Side-chain swaps in a nanobody against a DUF5329 protein

The target was a DUF5329 domain-containing protein from Pseudomonadota.

Target sequence: MKRTLSTILFSLACGLSAAAPAPAPVRAEIDALLARLQASGCQFNRNGTWHSAADARNHLLRKLDYLEDKGKVQSTEQFIALAASGSSSSGKPYKVRCGAQVEAVDSAAWLGSELAAIRAGKRG

Starting nanobody, numbered sequentially along its chain: EVQLVESGGGLVQPGRSLTLSCAASGFTLSGPLVGWYRQAPGKQRELVAAIAVDFASYADSVKGRFTISRDNAKNSIYLQMNSLRPEDTALYYCAAQKSSRSRRYWGQGTQVTVSS

In silico complex, binder last:
């Protein structure tokens, strides 16, 4: 057996000096989470303004880049807590509303529910 | 089949505390968005608190007074209600859904009445 394997690879990548990309399984979950967010048809509130799902995804991708530069994405839950909970400057939580109901839920709780759905689908 | 059963409601004086419980069967509460809604007479049902994974969300009117929690071993969620006010009087429902696009399951409700 000894076939050598592919070696793969590149390490990471862009290794940019201080950058610390999320571990591959975590990044896969984040990508799936953002895909579900973009497909949701929900609206997302940041600092009093409601944004489309596409705008929210772009915002979270920028936050992901920032957090990876700081080495702060070691789990998907850490990403949700740091990127999607609320504005650090205003202290206000980000909100999500879907469908006709106007009452909104904190974005972190909504994303946590979507993460649970992603993990449940992988098991079965 | 999914069942959600609330308990813990009652009549209490303003300023006091009450804990609501919701036990689930046929549905695992540990991941999905689950929470508490309330409906006062003549009003629409409104979200009070919700929790998914480790993240909680609260209506502005209850922040700082109510706390939602989950006990995965008992497949239950709880609502600790402190500093109760007459305007908290309502029928309180436990609700759960498998995903943000799925139909929501509801319990039958437990009445909370805050009155002197």

Nothing here was measured; every structure and outcome was a computed prediction.

1. Valine in place of the binder's Phe55, in CDR2, sharply decreased predicted affinity. The ring had rested against the target's helical residues Ile80, Ala81, Ala108 and Ala109, whereas the variant could not be placed reliably. Valine was probably too short to cover this nonpolar patch. The starting sequence remained the working design.

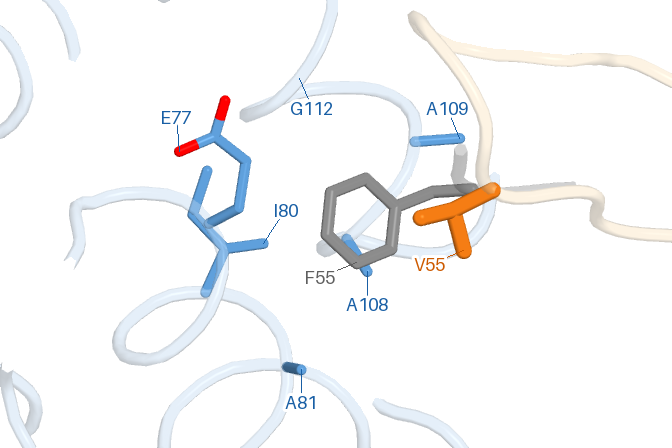
Valine (orange) in place of Phe55 (gray), overlaid on the earlier pose, with target residues including Ile80, Ala81 and Ala108 in blue. In every panel, a dashed line is a polar contact in that particular model; only those that persist from model to model count as bonds in the text.

2. With leucine in place of Val53, also in CDR2, the nanobody was predicted to bind far better. Valine had touched only the target's Gly112; leucine also reached Leu115 and Ala116 on the same helix, plausibly burying more nonpolar surface. This variant became the working design.

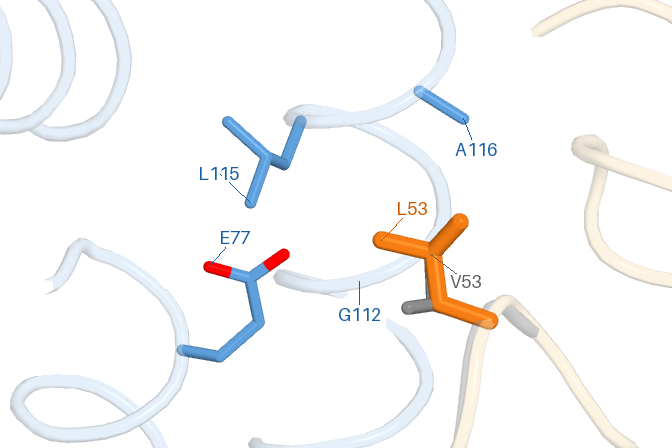
Leucine in place of Val53, with target Gly112, Leu115 and Ala116.

3. Glutamate in place of the new Leu53 made a far poorer predicted binder. Leucine's contacts with target Gly112, Leu115 and Ala116 gave way to an uncertain pose, suggesting that this greasy spot could not accommodate a charge. Leucine stayed.

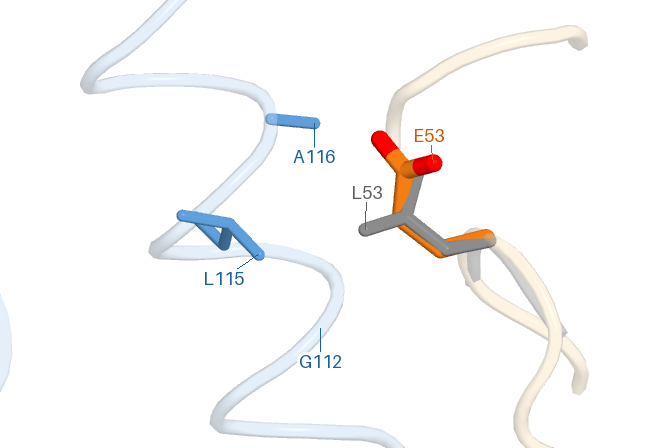
Glutamate in place of Leu53, with target Gly112, Leu115 and Ala116.

4. Leucine in place of Ser100, in CDR3, left predicted affinity about the same. Serine had lain against the target's Trp110 and hydrogen-bonded to its Glu114. Leucine touched both without the bond, while contacts elsewhere with target Gly112 and Ser40 lapsed. Added packing may have offset these losses, and serine was retained.

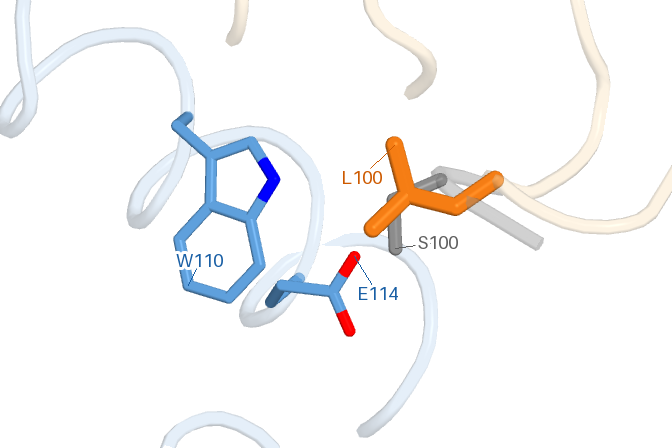
Leucine in place of Ser100, with target Trp110 and Glu114.

5. Valine in place of Phe55, now tried alongside Leu53, was again predicted to diminish binding greatly. The ring had spanned target Glu77, Ile80, Ala81, Ala108, Ala109 and Gly112, and without it no dependable complex emerged. The nearby leucine apparently could not compensate, so Phe55 stayed.

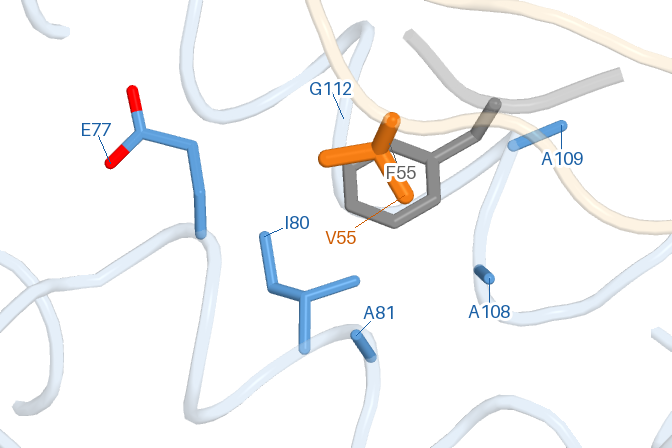
Valine in place of Phe55, with target Glu77, Ile80, Ala109 and Gly112.

6. Isoleucine in place of Ala50, in CDR2, was expected to reduce affinity and was not kept. Alanine had made no lasting contact, and isoleucine gained one with target Val105. However, the binder's Leu33 traded its backbone hydrogen bond to target Ser113 for simple packing, and its Arg101 left target Ser40. The added bulk may have shifted the fit.

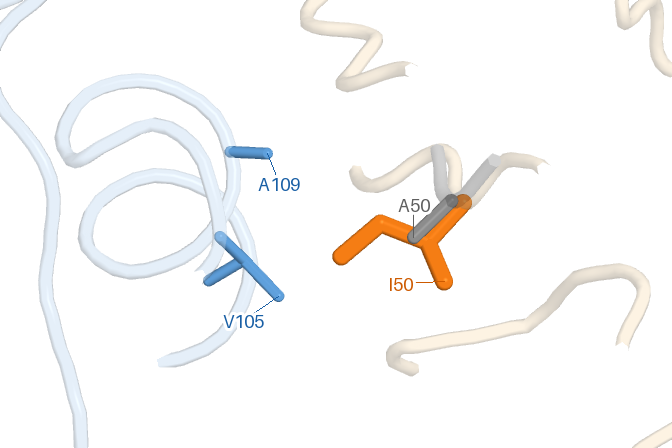
Isoleucine in place of Ala50, with target Val105 and Ala109.

7. Lysine in place of Arg104, in CDR3, made no appreciable difference to predicted binding. Arginine had only grazed the target's loop residues Gln101 and Glu103, and lysine found no regular partner. Preserving the positive charge may have been enough. The working design kept arginine.

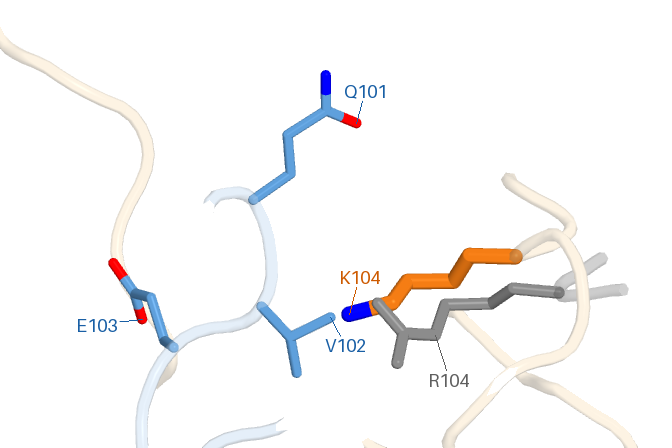
Lysine in place of Arg104, with target Gln101, Val102 and Glu103.

8. With glutamate in place of Ser57, in CDR2, predicted affinity decreased steeply. Serine had sat against target Val105 and Asp106, hydrogen-bonding to the aspartate's backbone and side chain. The variant had no trustworthy pose, perhaps because a longer, acidic side chain was repelled by Asp106. It was discarded.

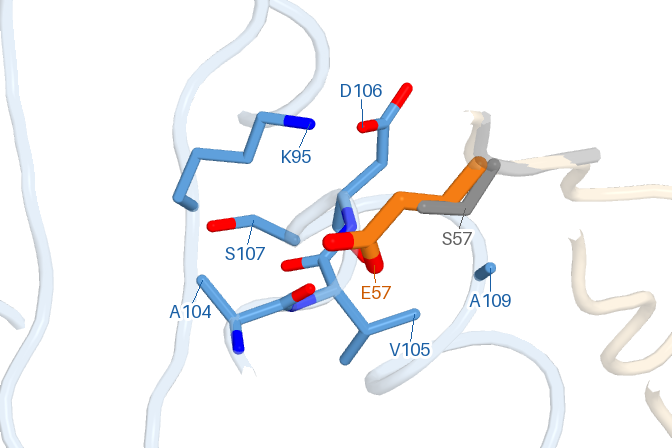
Glutamate in place of Ser57, overlaid on the earlier pose, with target Val105 and Asp106.

9. Serine in place of Leu33, in CDR1, gave a poorer predicted binder. Leucine had covered target Val105 and Ala109 and formed a backbone hydrogen bond to Ser113, which serine merely brushed. The binder's Ser100 gained a hydrogen bond to target Trp110, but its Glu46 came near the like-charged target Glu103. Lost nonpolar packing was the likely cost, and leucine remained.

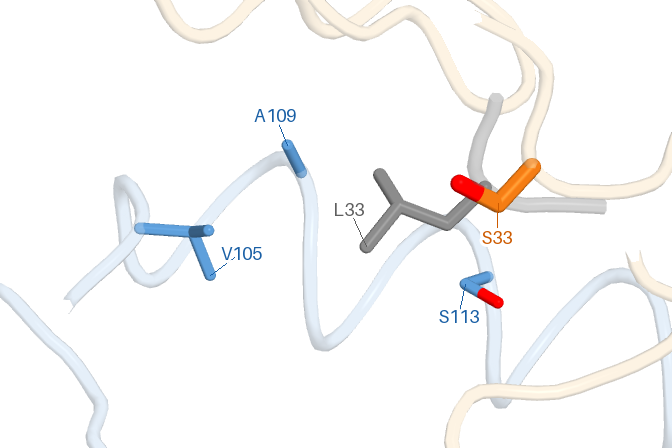
Serine in place of Leu33, with target Val105, Ala109 and Ser113.

10. The variant with arginine in place of Gly31, in CDR1, was predicted to bind far worse. Glycine had skimmed target Ser113 and Ala116. Arginine reached target Ala120 but brought its charge close to Arg123, and repulsion probably outweighed the new contact. Glycine was kept.

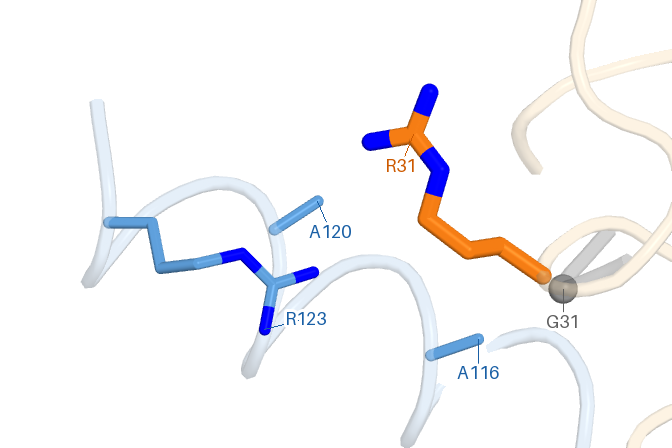
Arginine in place of Gly31, with target Ala116, Ala120 and Arg123.

11. Phenylalanine in place of Arg101, in CDR3, was predicted to boost binding. Arginine had hydrogen-bonded to the backbone of target Ala39 and Ser40 and leaned on the latter. The ring gave up those bonds and lay across Arg36, Ala39 and Ser40, suggesting that this helix favored broad packing. The swap joined the working design.

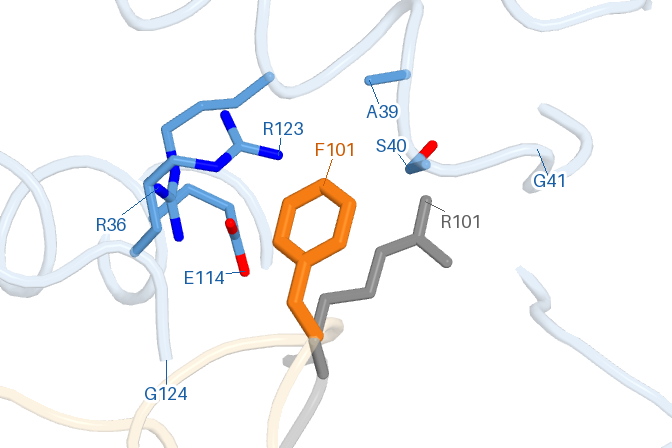
Phenylalanine in place of Arg101, with target Arg36, Ala39 and Ser40.

12. Aspartate in place of Ala50 was expected to reduce affinity severely and was dropped. Alanine had sat just within reach of target Val105, while the variant yielded no convincing complex. A carboxylate was probably costly to bury beside that nonpolar residue.

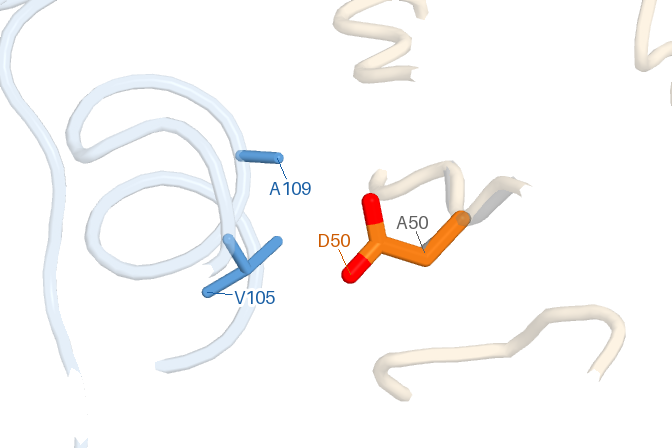
Aspartate in place of Ala50, overlaid on the earlier pose, with target Val105 and Ala109.

13. Phenylalanine in place of Ala52, in CDR2, produced a much poorer predicted binder. Alanine had nestled against the target helix at Gly112 and Ser113; with the ring, the binding mode became uncertain. There was probably too little room, and alanine stayed.

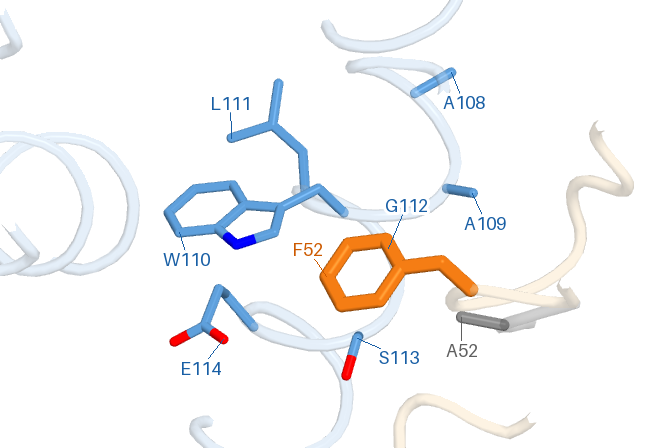
Phenylalanine in place of Ala52, overlaid on the earlier pose, with target Gly112 and Ser113.

14. Glycine in place of Ser57 decreased predicted affinity. Both of serine's hydrogen bonds to target Asp106 disappeared, leaving a faint touch. Elsewhere, the binder's Lys98 gained a backbone hydrogen bond to target Ser113, while its Ser100 lost one to target Glu114. The missing hydroxyl seemed the simplest explanation, and serine was retained.

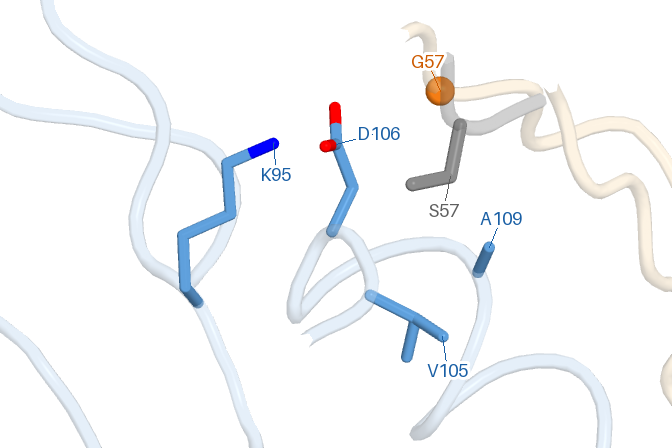
Glycine in place of Ser57, with target Val105 and Asp106.

15. Histidine in place of Ser57 was also predicted to diminish binding and was set aside. It preserved both hydrogen bonds to target Asp106 and touched Val105, but the binder's Leu47 lost that valine and its Phe101 lost target Ala39. Hydrogen bonding alone was apparently insufficient; the larger side chain may have disturbed the surrounding fit.

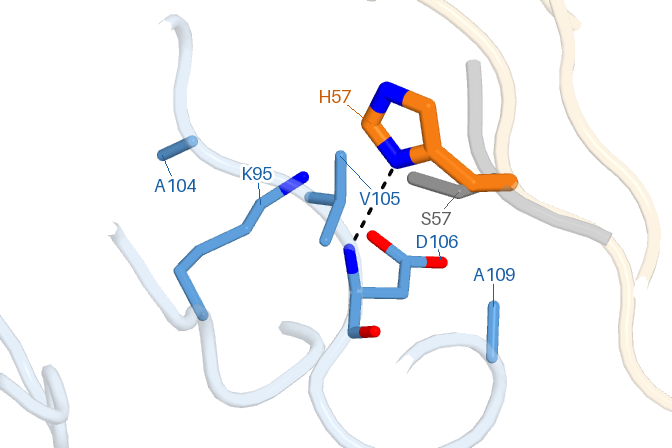
Histidine in place of Ser57, with target Ala104, Val105 and Asp106.

16. With tyrosine in place of Phe55, the nanobody was predicted to bind worse. Tyrosine hydrogen-bonded to the backbone of target Glu77 but no longer packed against that residue or Ala81, and the binder's Ala52 slipped off target Gly112. Accommodating the hydroxyl probably displaced the ring. Phenylalanine remained.

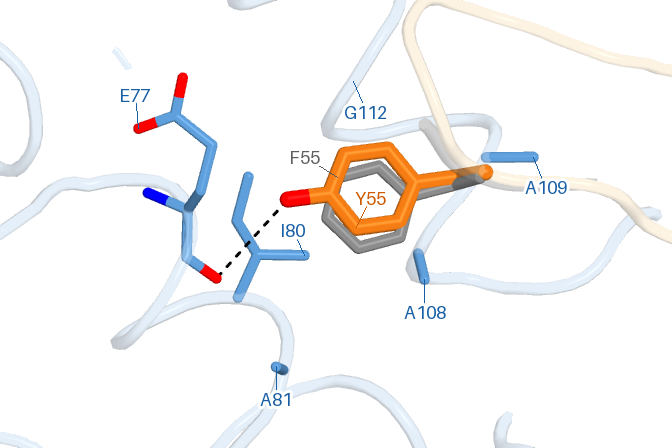
Tyrosine in place of Phe55, with target Glu77, Ile80 and Ala81.

17. Arginine in place of Lys98, in CDR3, was expected to enhance affinity and entered the working design. Both residues made only glancing contact with target Ser113 and Ala117, so the contacts did not explain the gain at this step.

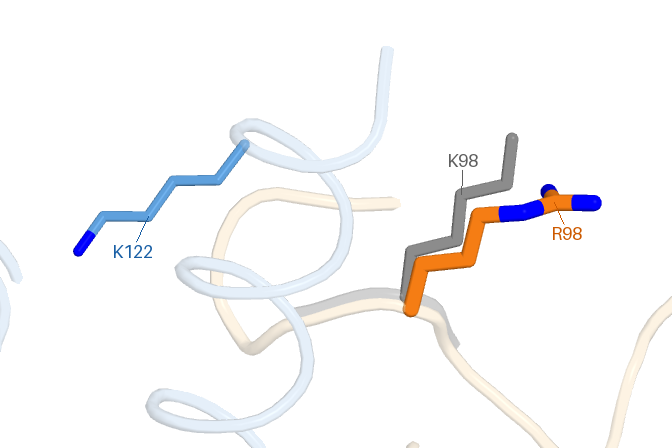
Arginine in place of Lys98, with target Lys122.

18. Threonine in place of Phe101 made a poorer predicted binder. The ring had covered target Arg36, Ala39 and Ser40, whereas threonine held no persistent contact, presumably for lack of reach. Phenylalanine was kept.

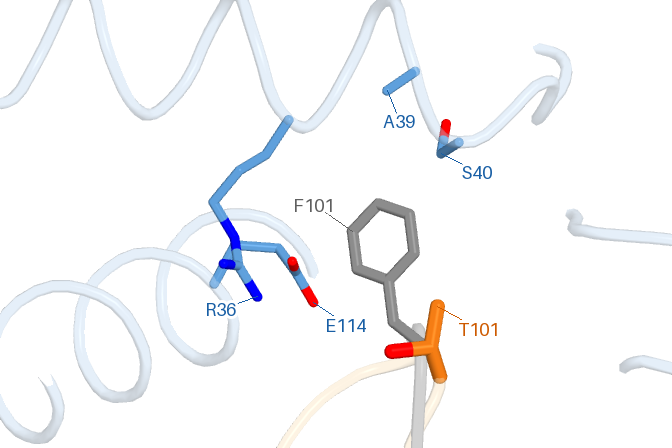
Threonine in place of Phe101, with target Arg36, Ala39 and Ser40.

19. Aspartate in place of Arg104 caused a large decrease in predicted affinity and was rejected. In this working design, arginine had formed a salt bridge with target Glu103; aspartate had no stable partner. The binder's Tyr37 also lost its hydrogen bond and packing with Glu103, although Leu47 picked up contacts there, and Phe101 left target Arg36. Together with lysine's tolerance in step 7, this suggested that charge mattered here.

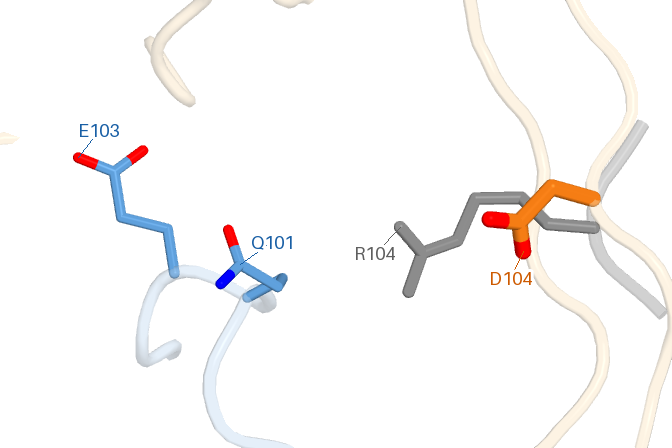
Aspartate in place of Arg104, with target Gln101 and Glu103.

The best design overall carried leucine in place of Val53, arginine in place of Lys98 and phenylalanine in place of Arg101. It was predicted to bind far better than the start, and its interface was modelled with confidence.

Final sequence: EVQLVESGGGLVQPGRSLTLSCAASGFTLSGPLVGWYRQAPGKQRELVAAIALDFASYADSVKGRFTISRDNAKNSIYLQMNSLRPEDTALYYCAAQRSSFSRRYWGQGTQVTVSS

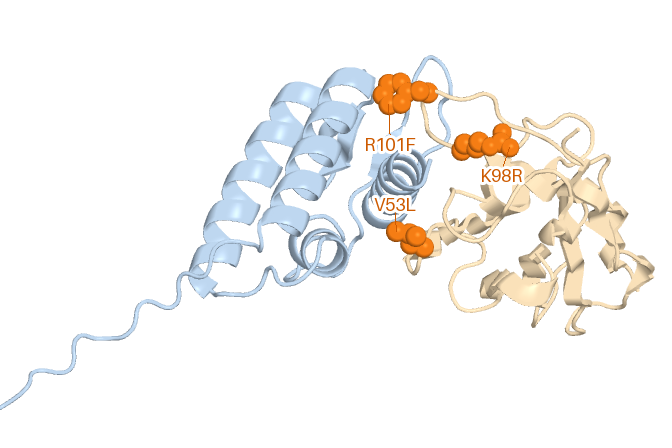
The final complex, with the target pale blue, the binder pale orange and side chains that differ from the start as orange spheres.

For this target, the predictions favored nonpolar side chains of well-matched size against the helices. In CDR2, that meant Phe55 on the patch around target Ile80 and Ala108, Leu53 reaching target Leu115 and Ala116, and a small Ala52 against target Gly112 and Ser113. The binder's Leu33 covered target Ala109, and its aromatic Phe101 lay over target Arg36, Ala39 and Ser40.

Along the target's acidic loop, the predictions favored polar partners: a compact hydrogen-bonding Ser57 for target Asp106, and a positive charge at binder position 104 for target Glu103, which framework Tyr37 also contacted. Arginine was preferred to lysine at binder position 98 for unclear reasons, while position 100 accepted serine or leucine.

The predictions disfavored acidic residues at binder positions 50, 53, 57 and 104, arginine at 31, added bulk at 50, 52 and 57, and smaller side chains at 33, 55, 57 and 101. Even an added hydroxyl at position 55 lowered predicted affinity, a reminder to weigh each new contact against those lost with it.